Target: Putative Se/S carrier protein-like domain-containing protein, from Eubacteriales (possibly one domain of it): MKQSRMILCRSQSEALLLSRKLSACGIDARLARPPRSPKVRSCSWGLEIETQASDWAADCLADMPPDVWSWEDGG

Starting design, an antibody Fv with each chain numbered sequentially from its first residue: VH: EVQLVESGPALVKPTQTLTLTCSFSGFSLSTDGIRVSWIRQPPGKALEWLALINFNESNVYITYSSSLKTRLTISKDTSKSQVVLTMTNMDPVDTATYYCARIERDPVTKRLYIDLWGRGTLVTVSS VL: QPVLTQPPSASGTPGQRVTISCSGSSSNIGANSVSWYQQVPGTAPKLLIYGNNKRPSGVPDRFSGSKSATSASLAISGLQSEDEADYYCAARDDSFPFVWVFGGGTKLTVL

This is the structural model for those sequences.
Amino acid sequence: MKQSRMILCRSQSEALLLSRKLSACGIDARLARPPRSPKVRSCSWGLEIETQASDWAADCLADMPPDVWSWEDGG
Amino acid sequence: EVQLVESGPALVKPTQTLTLTCSFSGFSLSTDGIRVSWIRQPPGKALEWLALINFNESNVYITYSSSLKTRLTISKDTSKSQVVLTMTNMDPVDTATYYCARIERDPVTKRLYIDLWGRGTLVTVSS
Amino acid sequence: QPVLTQPPSASGTPGQRVTISCSGSSSNIGANSVSWYQQVPGTAPKLLIYGNNKRPSGVPDRFSGSKSATSASLAISGLQSEDEADYYCAARDDSFPFVWVFGGGTKLTVL
């Protein structure tokens, strides 16, 4: 299992918003450019978190619209 | 049947630490976890969210109300099917009915909601 | 002070339709789903509506919820004397992540 995992966001401003939300839930997230892939748009930004925080991060972001964020690795 | 029951002292003096226990039954610890919140209600006033603990066999995650976080500690004891809240430096304004509540995830929309409340326990803070 | 604004009281006669409003902001109702709770005096709150408009099993279909922009509404049709209770709206608020904010409650009287 990878030690870290990335949340994809549509923009840097959304990534910063979600980072603040995650921080309030006790999840440290590092803002980063996602690796290049067919599913990653040029304006995409990512948030790296520890893999073991994945389920809690999903709870923390549960009310966000479904198209605001996704797992970079497909879930 | 799923139940949550709060227990703790009915009377606390100012400056003392309050300890409340939420005993839960009728639902099992799963890999998806259990989400328990504490919420209080001063007499005749609005509900105020205090804290949440989300836990399973491997992981524990905790959040607190930002205004009260320095006074609150929430923990679990899975062997007793209990969640415990402590609140330090109690003051008469903290007089309230304290509820524990379960937060569930809608399996379709994945959104969270409070689905079940305990009966509550009244805590009076008086000198 | 409650973050969400509800009228402090509402009233109706048996058989009527009553609505209870809940006003919030872009960070709570505007961004997150709304739930509604019924509290009969002397008892704990009970879930009435979740996910803006969904009823859990056992809640009569005369209870309905809706959301528009930063406001939500609970409607009770076919009002009955047993509906006399306090009603609270609730939502998460993104200003204080993982904080549940509540309305001040509406005391519904059945005349």

Every structure and every change in binding below is a structure-prediction model's estimate; none was measured.

## Variant 1: light-chain N32R and R92E

The first mutations fell in two light-chain loops: N32R in CDR-L1 and R92E in CDR-L3. The starting design had no reliably predicted placement on the target, so no contacts could be assigned to Asn32 or Arg92.

The pair was predicted to be damaging, and the starting design remained the working design. The variant had no dependable placement either, so the contacts could not explain the decline or divide it between the two mutations. In charge terms, one arginine was added and another was replaced by an acid.

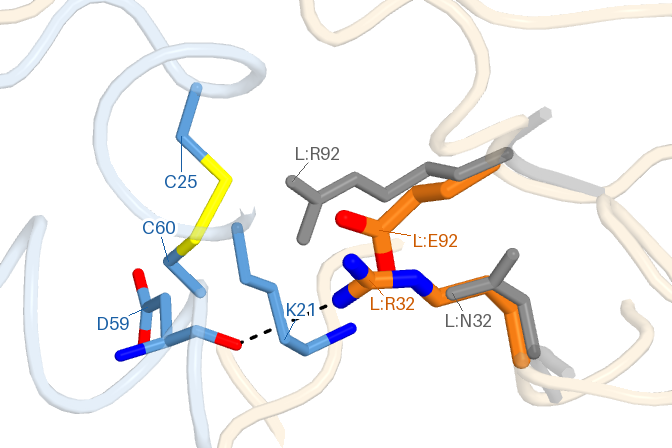
Light-chain N32R and R92E, with the old side chains in gray, the new ones in orange and target residues Lys21, Cys25, Asp59 and Cys60 in blue, the old binder being laid onto the new pose. Here and below, any dashes link polar atoms that lie close in one sampled model; some don't hold up in repeat predictions, and the text doesn't count them.

## Variant 2: heavy-chain R105G

R105G removed a long, positively charged side chain from CDR-H3. Arg105 had no assignable contact, because the working design still lacked a reliable placement.

The mutation was predicted to be tolerated, with binding about the same, and it was not carried forward. Gly105 had no assignable contact either. This result said little about what Arg105 might do in a well-placed complex.

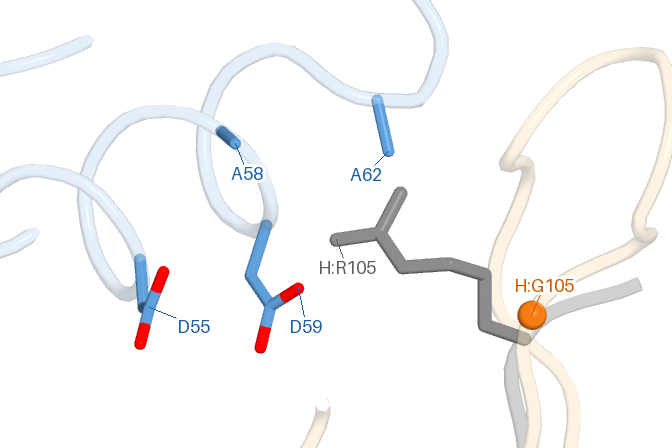
Heavy-chain R105G near target residues Asp55, Ala58, Asp59 and Ala62.

## Variant 3: heavy-chain K110R

K110R, also in CDR-H3, exchanged one positively charged residue for another. Lys110 had no assignable contact beforehand.

This mutation was predicted to be advantageous, and Arg110 entered the working design. Its side chain now hydrogen-bonded to the backbone of the target's Trp69 and lay against that residue. Arginine's broad, flat charged group can hydrogen-bond and stack on an aromatic ring at once, which probably suited this spot better than lysine's narrower amine.

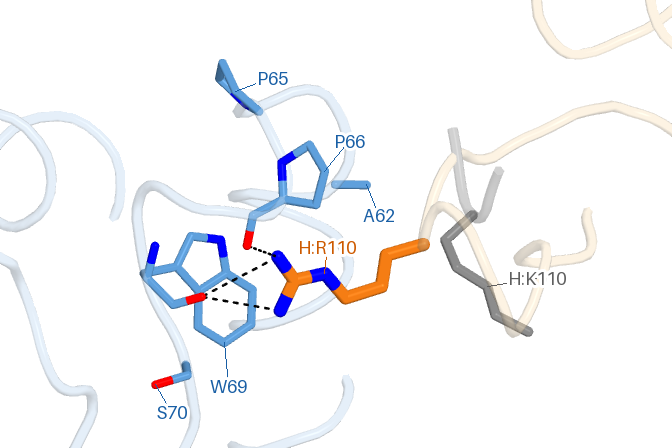
Heavy-chain K110R beside target residues Ala62, Pro65, Pro66, Trp69 and Ser70.

## Variant 4: heavy-chain N54D and R110Y

N54D changed CDR-H2, while R110Y replaced the arginine in CDR-H3. In the working design, Asn54 rested on the target's Trp56 and hydrogen-bonded to Asp59. Arg110 held the backbone of Trp69 and covered its surface.

Together the mutations were predicted to be strongly damaging, so Asn54 and Arg110 stayed. No reliable placement remained, and neither new residue could be given a contact. An acid at position 54 may have been repelled by the target's Asp59, but the loss of Arg110 could have contributed as much.

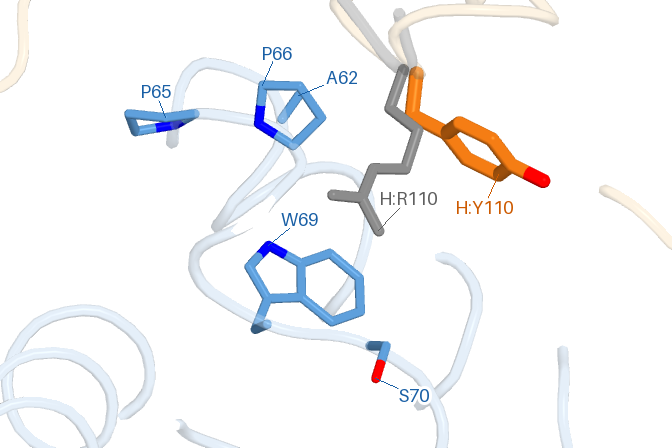
Heavy-chain R110Y laid onto the earlier design's pose, with target residues Ala62, Pro65, Pro66, Trp69 and Ser70.

## Variant 5: heavy-chain Y61W and R110M

Y61W enlarged an aromatic residue in CDR-H2, and R110M put an uncharged side chain in CDR-H3. Tyr61 had been in contact with the target's Trp56; Arg110 had its hydrogen bond and surface contact at Trp69.

The prediction was again strongly damaging, and the working design did not change. The variant lost its dependable placement, leaving no contacts to compare. Methionine has neither arginine's charge nor its strong hydrogen-bonding ability, a plausible cause of the loss, although Y61W was not tested separately.

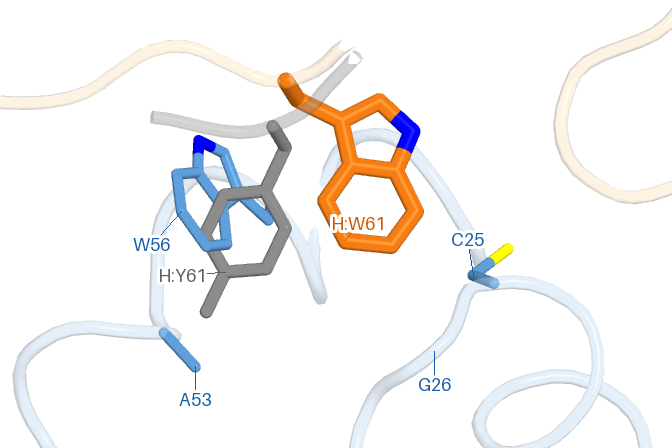
Heavy-chain Y61W near target residues Cys25, Gly26, Ala53 and Trp56.

## Variant 6: light-chain F98W

F98W swapped one aromatic residue for a larger one in CDR-L3. Phe98 had been lying against the target's Trp56, Asp59 and Cys60.

The mutation was predicted to be tolerated, with no clear change in binding, and Phe98 was kept. Trp98 retained all three contacts and added Cys25. Both side chains are large and aromatic, so either could probably fill this area, and the extra contact brought no evident benefit.

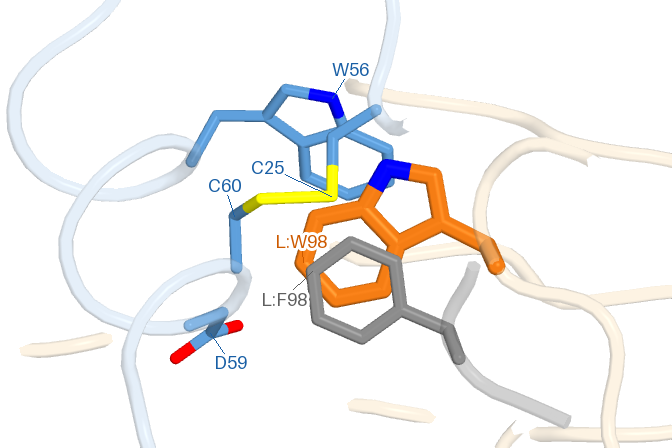
Light-chain F98W against target residues Cys25, Trp56, Asp59 and Cys60.

## Variant 7: heavy-chain N54L and Y61N

Both mutations were in CDR-H2: N54L made one position nonpolar, and Y61N made another smaller and more polar. Asn54 had touched Trp56 and hydrogen-bonded to Asp59, while Tyr61 had touched Trp56.

The pair was predicted to be strongly advantageous, and both mutations joined the working design. Leu54 gave up the hydrogen bond but lay against Asp55 and Trp56; Asn61 still met Trp56. Elsewhere, heavy-chain Arg105 gained contact with Asp59. A nonpolar side chain against Trp56 is a likely source of the gain, though the two mutations were not separated.

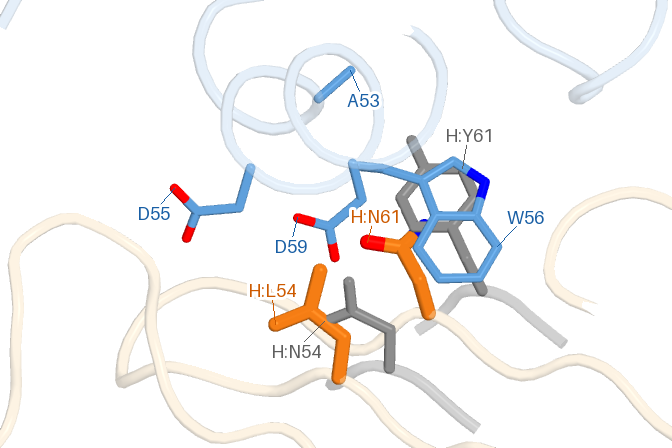
Heavy-chain N54L and Y61N around target residues Ala53, Asp55, Trp56 and Asp59.

## Variant 8: heavy-chain L112E

L112E placed a negative charge in CDR-H3. Leu112 had been nestled against the target's Asp59 and Ala62.

This single mutation was predicted to be strongly damaging, and Leu112 was retained. The complex no longer had a reliable placement, so Glu112 had no assignable contact. The likely problem was an acid brought close to the target's own acid, Asp59, where a nonpolar side chain had been.

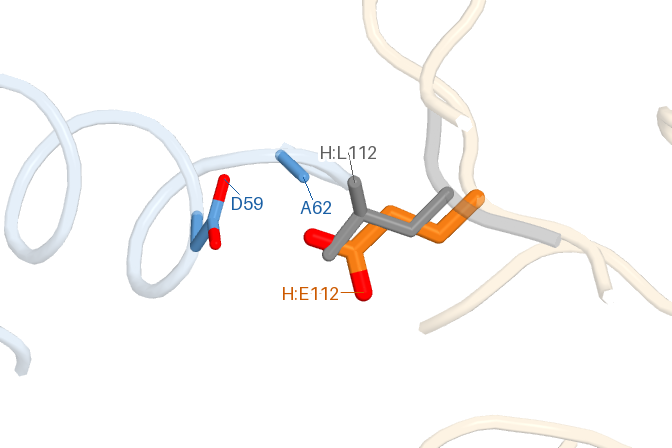
Heavy-chain L112E laid onto the earlier design's pose beside target residues Asp59 and Ala62.

## Variant 9: heavy-chain R110I and light-chain R92K

R110I removed a charge from CDR-H3, while R92K kept the charge in CDR-L3 but changed its shape. Arg110 now hydrogen-bonded to the backbone of both Pro66 and Trp69 and lay along both residues. Light-chain Arg92 hydrogen-bonded to the backbone of Asp59 and formed a salt bridge with Asp63.

The combination was predicted to be strongly damaging, and both arginines stayed. With no dependable placement, neither new side chain had an assignable contact. Isoleucine cannot supply the side-chain hydrogen bonds Arg110 had made, which may explain much of the loss; R92K's share was unknown.

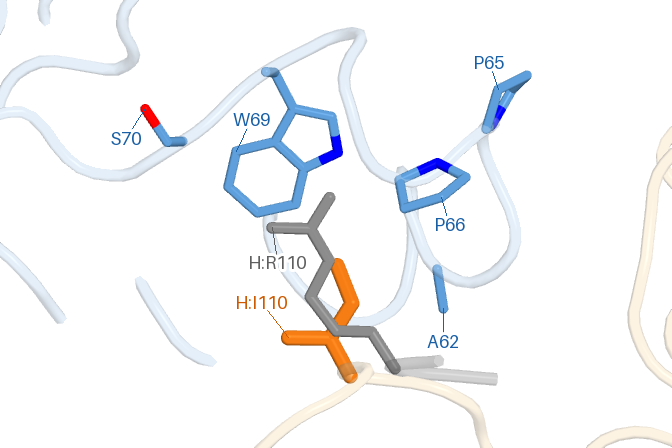
Heavy-chain R110I near target residues Ala62, Pro65, Pro66, Trp69 and Ser70.

## Variant 10: heavy-chain L52I and L54N

L52I and L54N both altered CDR-H2, the second restoring the starting residue at position 54. Leu52 had rested on the target's Trp56, and Leu54 had covered Asp55 and Trp56.

Binding was predicted to suffer heavily, a strongly damaging result, and the two leucines remained. Ile52 only grazed Trp56. Asn54 touched Trp56 and regained a hydrogen bond to Asp59, but heavy-chain Arg105 lost its contact with Asp59, and light-chain Ser33 lost a hydrogen bond from its backbone to Asp63. Less nonpolar cover over Trp56 probably mattered, without showing which mutation cost more.

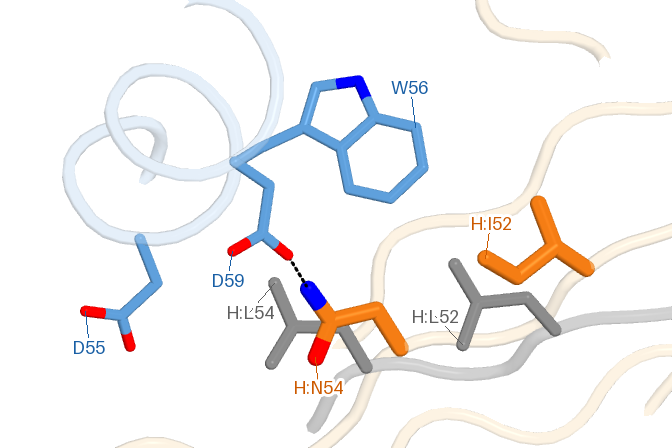
Heavy-chain L52I and L54N with target residues Asp55, Trp56 and Asp59.

## Variant 11: heavy-chain R35L and N59Y

R35L replaced a charged residue in CDR-H1, and N59Y introduced a larger aromatic one in CDR-H2. Arg35 had formed a salt bridge with the target's Asp59 and lain against it. Asn59 had hydrogen-bonded to the backbone of Gln52 and touched its surface.

The pair was predicted to be strongly damaging and was not adopted. The reliable placement disappeared, and with it any assignable contacts. Leucine cannot form a salt bridge with Asp59, a likely part of the cost, but the contribution of N59Y could not be isolated.

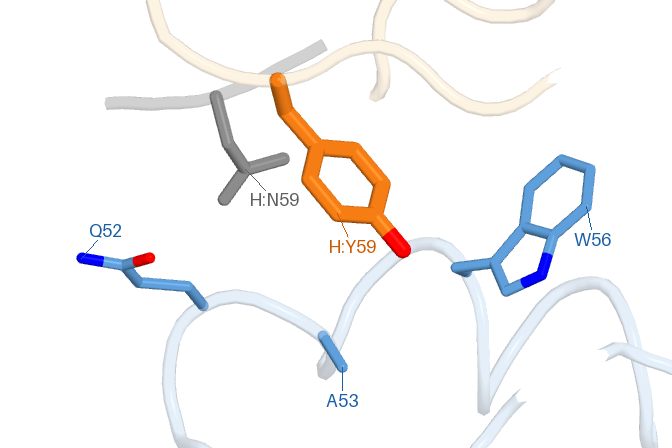
Heavy-chain N59Y near target residues Gln52, Ala53 and Trp56.

## Variant 12: light-chain F98W

F98W was tried again in CDR-L3, now alongside heavy-chain Leu54 and Asn61. Phe98 had been touching Cys25, Trp56, Asp59 and Cys60.

Once more the mutation was predicted to be tolerated, and once more the working design kept Phe98. Trp98 held on to Trp56 alone. Heavy-chain Arg105 also lost its hydrogen bond to the backbone of Ala58 and its contact with Asp59. These losses did not explain why predicted binding stayed about level.

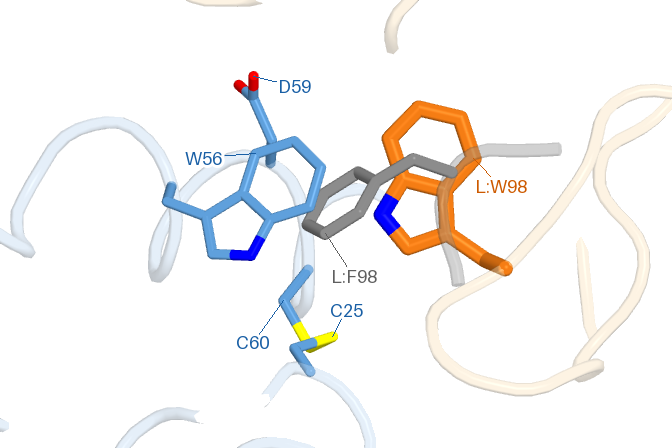
Light-chain F98W in the later working design, with target residues Cys25, Trp56, Asp59 and Cys60.

## Variant 13: heavy-chain L112D and light-chain R92M

L112D put a short acid in CDR-H3, and R92M removed a positive charge from CDR-L3. Leu112 had covered Asp59 and Ala62; Arg92 had hydrogen-bonded to the backbone of Asp59 and paired with Asp63 in a salt bridge.

Together they were predicted to be strongly damaging, leaving the working design as it was. No reliable placement survived. Both changes made the binder more negative, or less positive, near the target's Asp59 and Asp63, so poorer charge matching was a reasonable explanation for the pair.

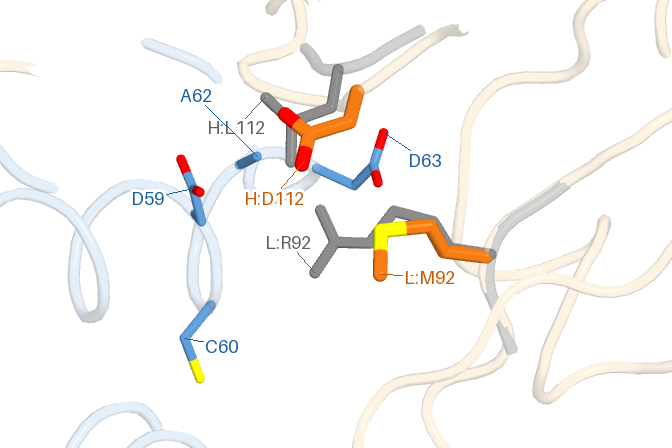
Heavy-chain L112D and light-chain R92M laid onto the earlier design's pose, with target residues Asp59, Cys60, Ala62 and Asp63.

## Variant 14: heavy-chain F55I and light-chain F98W

F55I changed an aromatic residue in CDR-H2 to a smaller nonpolar one, and F98W returned in CDR-L3. Phe55 had no consistent target contact. Phe98 again touched Cys25, Trp56, Asp59 and Cys60.

The combination was predicted to be advantageous, and both mutations were carried forward. Ile55 still had no consistent contact, while Trp98 kept only Trp56. Nearby, light-chain Phe96 gained Ala24 and Pro97 gained Trp56, while heavy-chain Asn59 lost its surface contact with Gln52. F98W alone had been neutral in this same background, so the gain appeared only when F55I was also present. The contacts did not show how Ile55 might have helped.

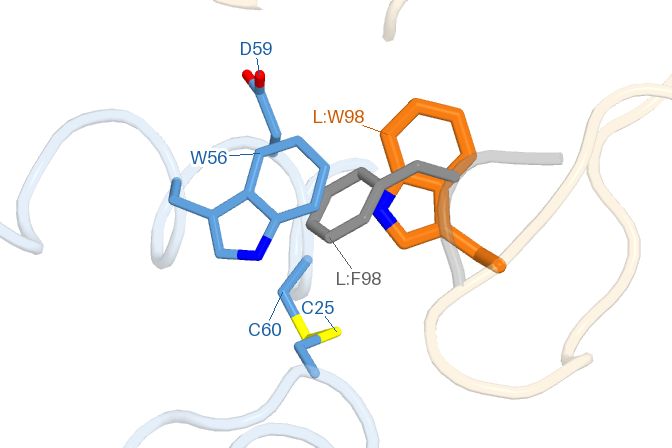
Light-chain F98W in the paired variant, near target residues Cys25, Trp56, Asp59 and Cys60.

## Variant 15: light-chain F96Y and P97M

Two neighboring CDR-L3 residues changed: F96Y added a polar hydroxyl, and P97M replaced a compact ring with a flexible chain. Phe96 had rested on the target's Ala24, and Pro97 on Cys25 and Trp56.

The pair was predicted to be damaging, and Phe96 and Pro97 stayed. Tyr96 and Met97 each made only slight contact with Ala24. Heavy-chain Leu52 gained Trp56 and light-chain Trp98 gained Cys25, yet these did not bring a predicted benefit. The weakened nonpolar contacts at 96 and 97 were the likelier reason.

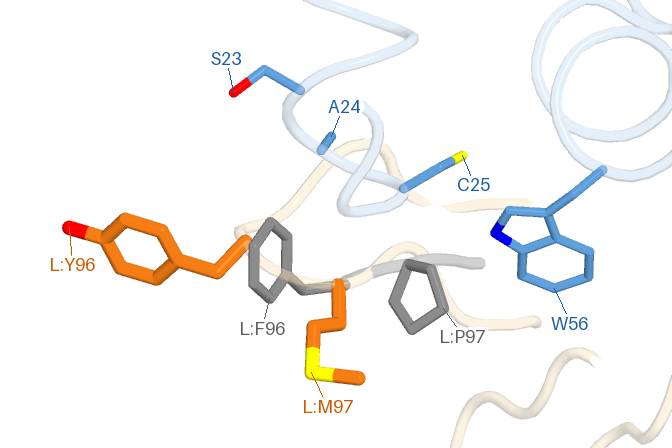
Light-chain F96Y and P97M near target residues Ser23, Ala24, Cys25 and Trp56.

## Variant 16: light-chain N32H and P97I

N32H altered CDR-L1, and P97I placed a branched nonpolar residue in CDR-L3. Asn32 had lain against the target's Asp63, while Pro97 had touched Cys25 and Trp56.

This variant, too, was predicted to be damaging, and neither mutation was kept. His32 retained its contact with Asp63 and added a hydrogen bond, but Ile97 had no consistent target contact. Phe96 also lost Ala24, while heavy-chain Leu52 gained Trp56. Lost nonpolar contact around position 97 was a plausible reason, although the pair did not isolate it.

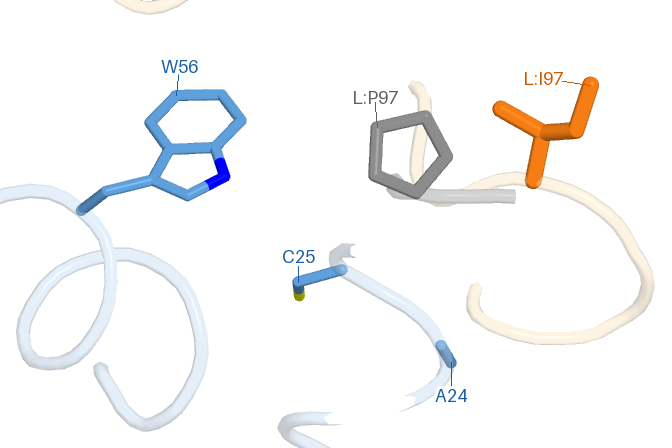
Light-chain P97I near target residues Ala24, Cys25 and Trp56.

## Variant 17: heavy-chain R105M and light-chain R92Y

R105M and R92Y each removed a positive charge, one in CDR-H3 and the other in CDR-L3. Arg105 had formed a salt bridge with Asp59, hydrogen-bonded to the backbone of Ala58 and lain against both residues. Arg92 had hydrogen-bonded to the backbone of Asp59 and formed a salt bridge with Asp63.

The double change was predicted to be strongly damaging, and both arginines were retained. The dependable placement was gone. Neither methionine nor tyrosine could replace the positive charge facing the target's acids, a likely reason for the combined loss.

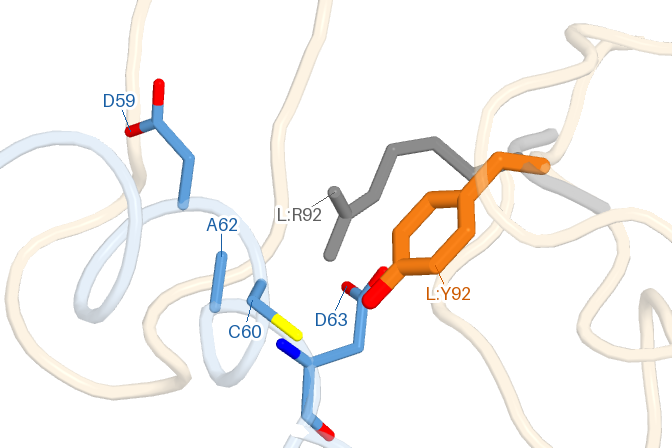
Light-chain R92Y laid onto the earlier design's pose, with target residues Asp59, Cys60, Ala62 and Asp63.

## Variant 18: light-chain A31L

A31L enlarged a small nonpolar residue in CDR-L1. Ala31 had only brushed the target's Asp63.

The mutation was predicted to be damaging, so Ala31 stayed. Leu31 touched Asp63 no more than alanine had. Heavy-chain Leu52 gained Trp56, but light-chain Pro97 lost it. The extra nonpolar bulk found no useful partner at the charged Asp63, which may be why it did not help.

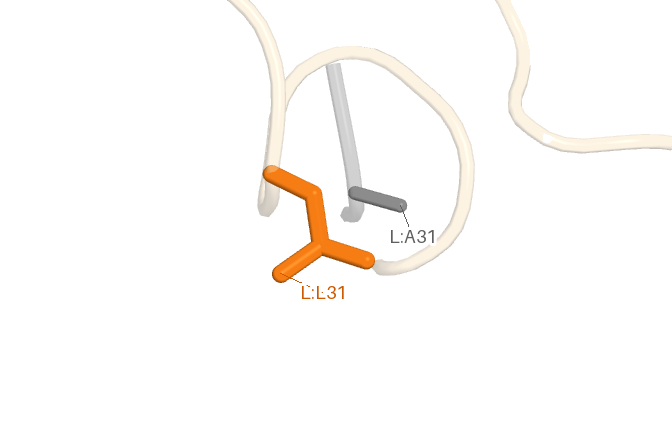
Light-chain A31L, with no target residue close enough to be drawn.

## The best design and its lessons

The best design was the one formed by heavy-chain F55I with light-chain F98W, on top of heavy-chain K110R, N54L and Y61N. Its predicted binding was far better than the start's, and its placement was predicted with confidence.

Final design: VH: EVQLVESGPALVKPTQTLTLTCSFSGFSLSTDGIRVSWIRQPPGKALEWLALILINESNVNITYSSSLKTRLTISKDTSKSQVVLTMTNMDPVDTATYYCARIERDPVTRRLYIDLWGRGTLVTVSS VL: QPVLTQPPSASGTPGQRVTISCSGSSSNIGANSVSWYQQVPGTAPKLLIYGNNKRPSGVPDRFSGSKSATSASLAISGLQSEDEADYYCAARDDSFPWVWVFGGGTKLTVL

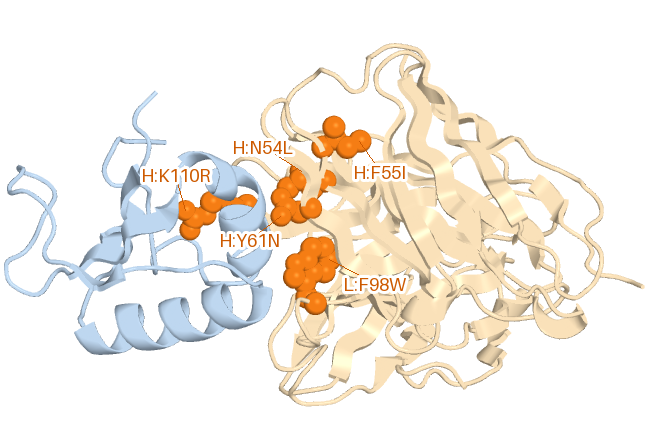
The whole final complex, with the target in pale blue, the binder in pale orange and the side chains that differ from the start as orange spheres.

The predictions favored positive charge facing the target's acids. Heavy-chain Arg35 and Arg105 paired with Asp59, and light-chain Arg92 with Asp63. Replacing them in the well-placed complex was strongly damaging, but always in pairs, so their separate worth remained uncertain. Even lysine at light-chain 92 was part of a failed pair.

Heavy-chain position 110 favored arginine, which reached the backbone of Pro66 and Trp69. The change from lysine helped on its own; tyrosine, methionine and isoleucine all appeared in strongly damaging pairs.

Around Trp56, the predictions favored nonpolar cover: leucine at heavy-chain 54, a large aromatic at light-chain 98 and proline at light-chain 97. Phenylalanine and tryptophan were interchangeable at 98 when tested alone. The evidence for Leu54 and Pro97 came from paired mutations.

Heavy-chain Leu112 suited the surface of Asp59 and Ala62. Glutamate there was strongly damaging alone, making an acid at this position the clearest thing to avoid. The predictions also advised against extra bulk at light-chain Ala31, and against counting new contacts as gains in themselves: Leu52 gained Trp56 in three variants that were all predicted to bind less well.